# Minibinder mutants against a bacterial polysaccharide biosynthesis protein

The target was a bacterial polysaccharide biosynthesis protein.

Target sequence: MFNKHNELCVVCSAGGHLTEALMAIENIQTPAFVVTYRLPHLVNNPSGYETHFIINPHKNPFKYLVNFIQAFRIYIMKRPKFILSTGSGMTIGMCVIGKLFGSKIIYIETGARIYNPSLTGKFMYYVSDLFIVQWEPLLKHFPRARYGGLLI

Starting binder: MSFEEALYKLLGSKVGSRKLVYILILLEFFPEDKEEKVKAMKKVVEEYIKKYKKKGIDVRPLYEFLDVIEDYFLNN

Predicted structure:
Amino acid sequence: MFNKHNELCVVCSAGGHLTEALMAIENIQTPAFVVTYRLPHLVNNPSGYETHFIINPHKNPFKYLVNFIQAFRIYIMKRPKFILSTGSGMTIGMCVIGKLFGSKIIYIETGARIYNPSLTGKFMYYVSDLFIVQWEPLLKHFPRARYGGLLI
Amino acid sequence: MSFEEALYKLLGSKVGSRKLVYILILLEFFPEDKEEKVKAMKKVVEEYIKKYKKKGIDVRPLYEFLDVIEDYFLNN
């Protein structure tokens, strides 16, 4: 059962990916929370949203397992109806768990990719219910995607 | 004209800011309730109409888009 008070989960890496995600949703009046990677130098939540943390696995298989377990615990606690990811690979666990439990998955391919897809983007194309590209040439690789233009 | 064709046309116009198109794409997906969706989209487009009128920019494409919103969601 989904929780309307936690309707949207924004899952992303810190920094530019978080900025892209927050810009995409700034005019949407949906209750949202953030799942991201804890940076050692951050002492408070810069987004202004309720924030939960998962590890960045850095392509380590054992850390991917930990990332999935952390994402699962957050998902069961919060039960979001929608999950929006701006990448990168650290967000895959949350998105896959959400898809399996009936959440709708939105993925925005990073603006840094103009012509060639990211590895995360190639995977998320088949997981997501809505896939958005920031550069029109990427539509050749992702024919069912929506072209939204640059966020930043 | 379909909703997707209208979004693409708007993105290529002088009044189709990249941020507006993203908001409209996400609002087509959220919220699930059709009436909330239409209300949210109209509100955003009307805010952009007011903004661009003050700049002296031709806002007819935004008014045309409002008609597409009503037709799309009434006939869907």

None of these binders was made or assayed, and all structures and effects on binding are computed predictions.

## Binder helix 2 and the surroundings of target R146

The mutant E4T/R18F/Y22S was predicted to bind more weakly than the starting design, which remained the incumbent. In the binder, E4 of helix 1 had formed a salt bridge with target R146, and R18 of helix 2 had rested against target L150. Binder Y22 had lain among target I108, I132, G148, G149 and L151, hydrogen-bonding to the G149 backbone. The mutant could not be placed reliably. Loss of the large ring is a plausible cause, although it was not isolated.

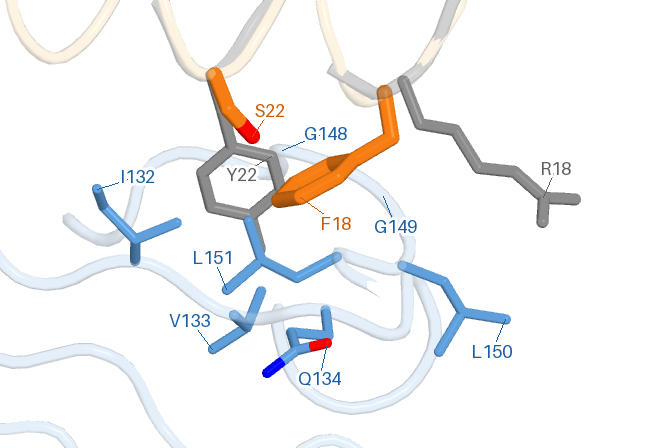
Y22S and R18F laid onto the earlier design's pose near target I132 and G148–L151, with old side chains gray, new ones orange and target residues blue. Dashes in these pictures mark polar contacts in a single prediction; a bond that most other predictions lack is treated as absent in the text.

Predicted affinity also decreased with I25Q/E28Q, both in helix 2. Binder I25 had covered target L130 and I132, while E28 had paired with target R146. No dependable pose emerged, but the glutamines would be expected to put a polar group on a nonpolar patch and remove a complementary charge.

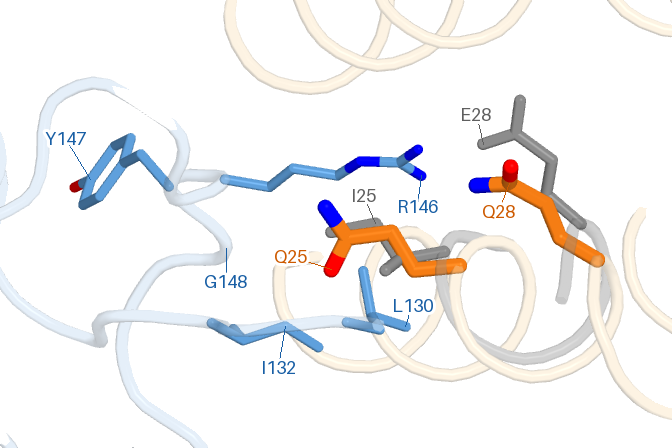
I25Q and E28Q beside target L130, I132 and R146–G148.

E4P left predicted binding about the same and was not retained. Proline still touched target R146 without the salt bridge, and binder I25 gained a contact with that arginine. The charge at position 4 thus appeared dispensable, and proline may have been tolerated because it fell in the first turn of the helix.

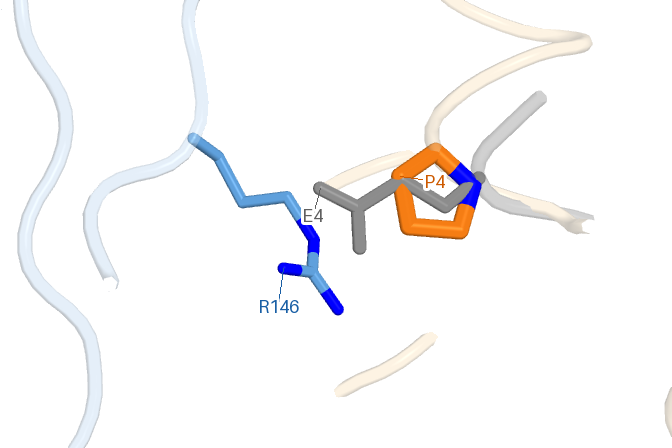
E4P next to target R146.

E28Y came out far behind in the prediction. It removed the salt bridge from helix 2 to target R146, and the resulting complex could not be modelled with confidence. Of the two binder glutamates that reached this arginine, E28 seemed the more important, although the bulk of tyrosine may have added to the cost of losing the charge.

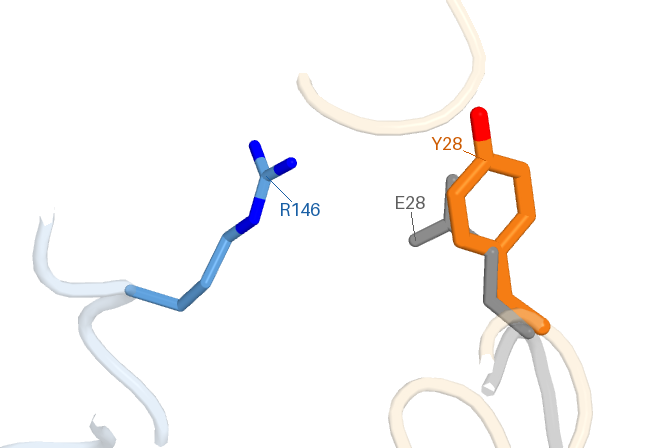
E28Y next to target R146.

With I25E/F29A, predicted binding was much weaker. Binder F29, late in helix 2, had spanned target F82, K104, I106, D129 and L130, adjoining the patch under binder I25. The mutant's placement was uncertain. Burying a carboxylate and removing a broad aromatic contact could each have been costly on these largely nonpolar strands.

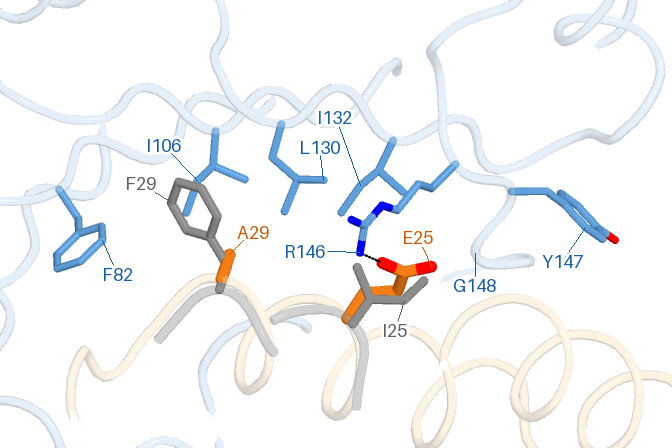
F29A and I25E with target F82, I106, L130, I132 and R146.

## Binder helices 4 and 1

E64F made no appreciable difference to predicted affinity and was set aside. Neither glutamate nor phenylalanine at this helix 4 position kept a consistent contact with the target, which probably explains the indifference.

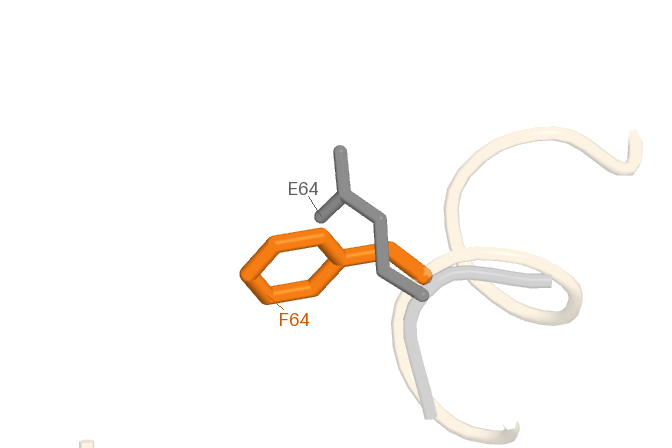
E64F, with no target residue near enough to be drawn.

L7D/L11H came out level in the prediction, so the starting design was still the incumbent. In helix 1, D7 formed a salt bridge with target R146, which leucine had only grazed. However, H11 made less contact with target Y147 than leucine had, and binder Y8 lost its hydrogen bond to target E136. Binder V21 and I25 picked up contacts with target G148 and R146, respectively. Gains and losses may have cancelled.

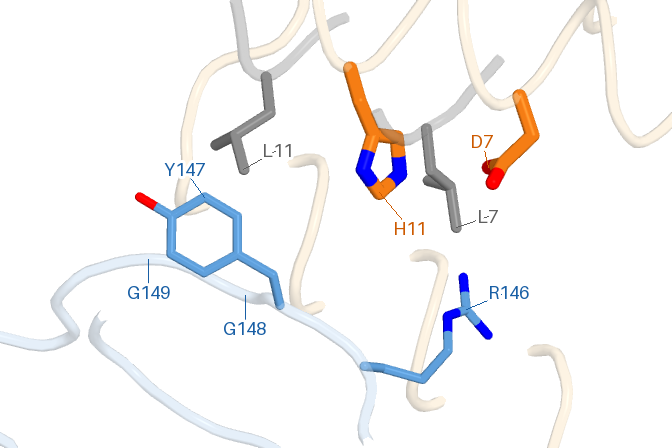
L11H and L7D alongside target R146–G149.

## The nonpolar face around target F82 and I132

F3L/F30L was predicted to bind more tightly and became the incumbent. Position 3 in helix 1 had no stable target contact before or after. At the end of helix 2, F30 had touched target L8, I28, F82 and I106, whereas L30 kept only F82. Binder V21, I25 and L27 gained contacts with target G148, R146 and I28, respectively, while the hydrogen bond from binder Y8 to target E136 and the contact of binder L11 with target Y147 were lost. The smaller leucine may have let helix 2 settle more evenly, but neither mutation was examined alone.

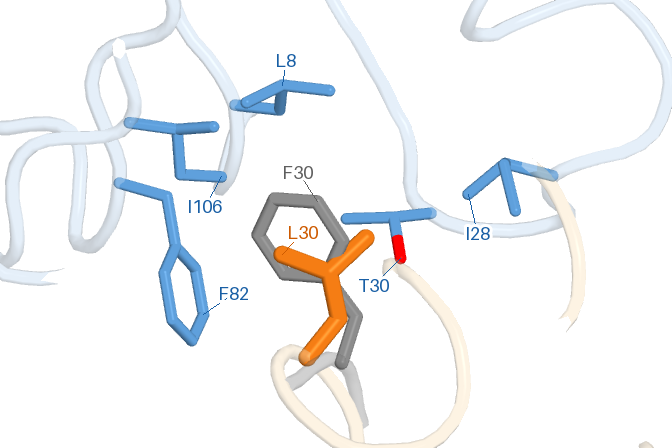
F30L among target L8, I28, T30, F82 and I106.

Predicted affinity decreased sharply when K14S/F29L/L30F was applied to this incumbent. Binder K14, in a loop, had formed a salt bridge with target E136 and leaned on Y147, and serine did neither. Binder L29 kept most of the phenylalanine's partners but lost target D129. The restored F30 regained its earlier neighbours, and binder Y8 and L11 re-engaged, while binder V21 and L27 lost their new contacts. That reversal was consistent with position 30 influencing how the helix sat, although any of the mutations could have contributed to the decline.

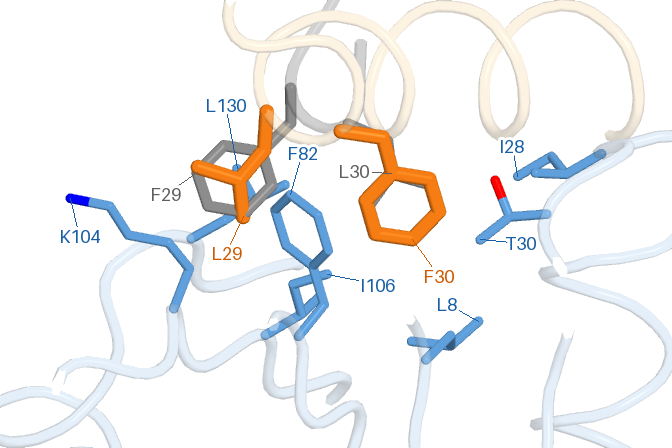
F29L and L30F with target L8, I28, F82, K104, I106 and L130.

K19R/Y22W/I25L, all in helix 2, also fell far behind in the prediction. Position 19 exchanged a salt bridge with target E26 for a contact with target M23. Binder W22 kept the tyrosine's partners and added target Q134 and a hydrogen bond to the G148 backbone. Binder L25, however, no longer reached target L130 or I132, and binder V21 and L27 lost their contacts with target G148 and I28. The extra interactions of tryptophan apparently did not offset the losses around it, and its bulk may even have caused some of them.

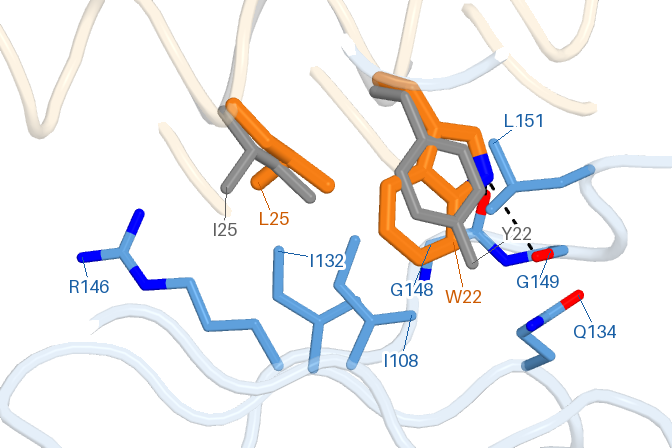
Y22W and I25L with target I108, I132, Q134, R146, G148, G149 and L151.

## Along the target loop from R146 to L151

Predicted binding was stronger with L3F/R18S/E47K, and all three mutations were carried forward. Where binder R18 had simply rested on target L150, S18 hydrogen-bonded to the backbone of target G148 and L150 and lay against G149. The restored F3 brushed target R146, while position 47 in helix 3 had no lasting target contact in either form. Binder Y8 recovered its hydrogen bond to target E136, and binder L11 its contact with Y147. Glycines leave the backbone accessible to a short hydroxyl side chain, making S18 a plausible contributor, though its share was not separated.

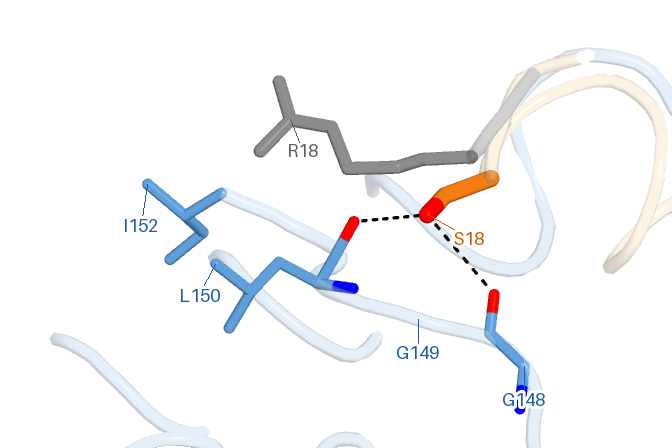
R18S beside target G148, G149, L150 and I152.

S18D was predicted to bind more weakly than the new incumbent. Aspartate held no persistent contact with the target, and a new contact between binder K19 and target M23 evidently did not compensate. Unlike serine, a carboxylate cannot donate a hydrogen bond and is repelled by backbone carbonyls, which suggested that small size alone was insufficient here.

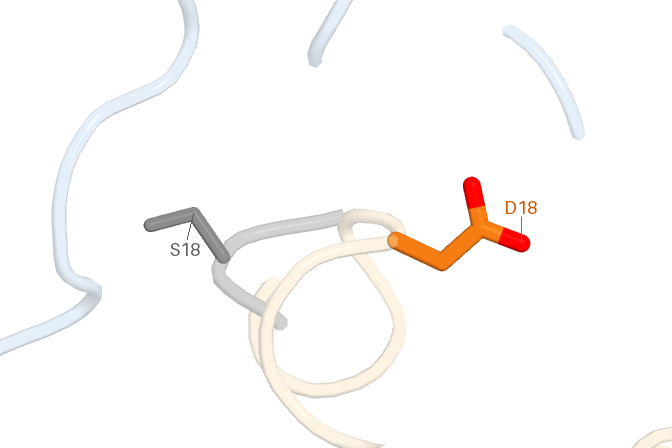
S18D with the old binder laid onto the new pose and no target residue close enough to be drawn.

Y22F/L26V brought a large decrease in predicted affinity. Binder F22 occupied much the same site as tyrosine but, lacking the hydroxyl, made no hydrogen bond to the backbone of target G149. Binder V26 still touched target I28. Along helix 2, S18 lost its hydrogen bond to target G148, I23 its contact with target N27, and F29 its contact with target F82. Either the missing hydroxyl or the shorter, β-branched valine, which suits helices less well than leucine, could have unsettled this face.

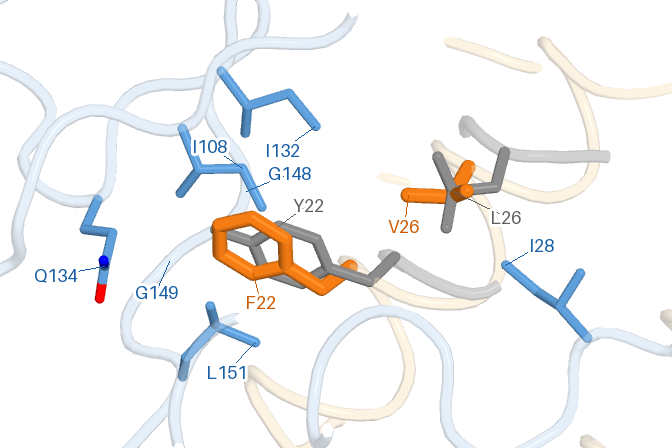
Y22F and L26V with target I28, I108, I132, Q134, G148, G149 and L151.

For L11F, predicted binding was far weaker. The ring extended from helix 1 beyond target Y147 to G148 and G149, but binder Y8 lost its packing against target E136 and Y147. Phenylalanine may have been too bulky, gaining its own contacts at the expense of its neighbour one helical turn away.

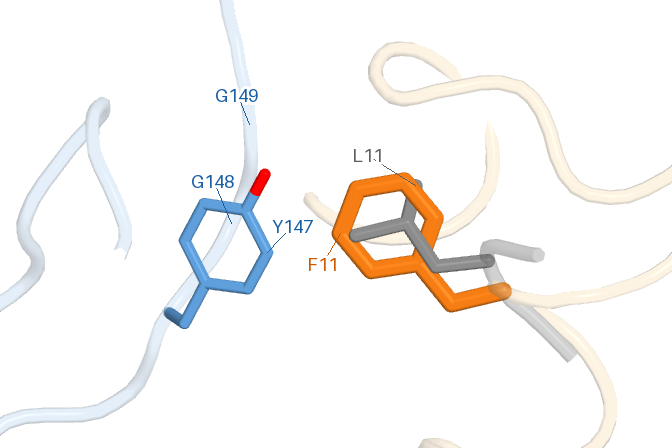
L11F against target Y147, G148 and G149.

L11H came out ahead in the prediction and became the incumbent. Histidine kept the contact with target Y147 and added G148, binder F3 settled onto target R146, and binder Y8 lost nothing. A compact, polar ring may suit this exposed backbone better than a larger, nonpolar one. The same mutation had given no net gain in L7D/L11H, where it scarcely reached target Y147, so its benefit seemed to depend on the surrounding binder sequence.

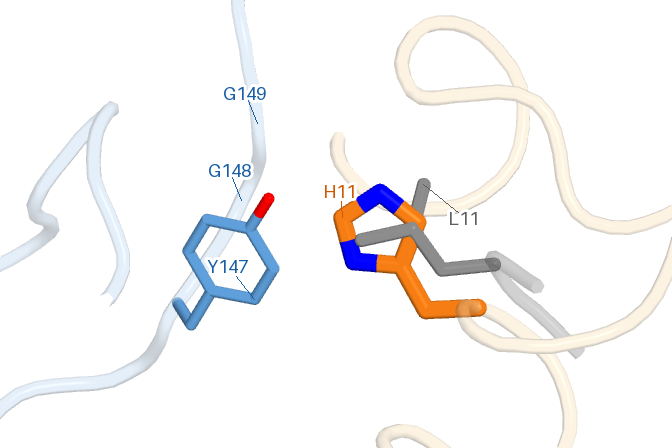
L11H against target Y147, G148 and G149.

H11N was predicted to bind much more weakly and was not kept. Asparagine touched target Y147 but not G148. Binder F3 lost its packing on target R146, and binder S18 lost both its hydrogen bond to target G148 and its contact with G149. Polarity alone therefore seemed unable to replace the size and shape of the imidazole ring.

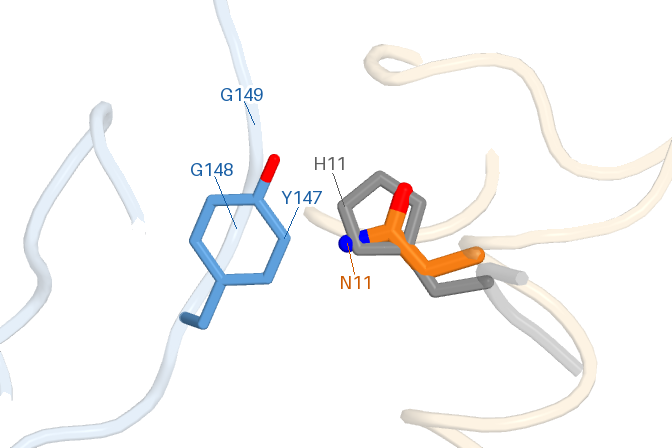
H11N against target Y147, G148 and G149.

## The interface as a whole

The best design overall carried L11H/R18S/F30L/E47K, with position 3 back at phenylalanine. It came out far ahead of the starting design in the prediction, and its interface was modelled with confidence.

Final binder: MSFEEALYKLHGSKVGSSKLVYILILLEFLPEDKEEKVKAMKKVVEKYIKKYKKKGIDVRPLYEFLDVIEDYFLNN

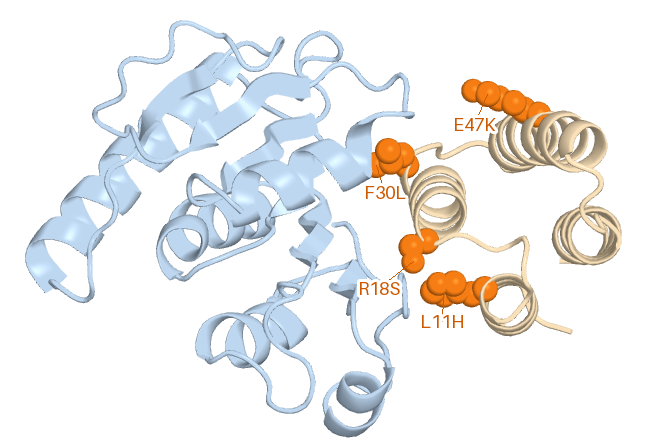
The whole final complex, with the target pale blue, the binder pale orange and the side chains that differ from the start as orange spheres.

The predictions favored a binder whose helix 2 laid nonpolar side chains across the target's strands: I25 on target L130 and I132, and F29 on the patch around target F82 and I106. Beside them, binder L26 met target I28, and leucine appeared preferable to phenylalanine at position 30. Binder Y22 combined ring packing with a hydrogen bond to the backbone of target G149. These preferences all came from combined mutations and are less certain individually.

Single mutations gave clearer support to an acidic residue at binder position 28, facing target R146, a small hydrogen-bond donor at 18, against the glycine-rich backbone, and histidine at 11, over target Y147 and G148. Around these, binder Y8, K19 and E32 made polar contacts with target E136, E26 and K81, respectively. Binder positions 4 and 64 tolerated the substitutions tried.

The predictions disfavored tyrosine at binder position 28, aspartate at 18, and phenylalanine or asparagine at 11, as well as every combination that replaced Y22, I25, L26 or F29. Side chains that fitted while preserving their neighbours' contacts generally fared better than larger ones that merely touched more of the target.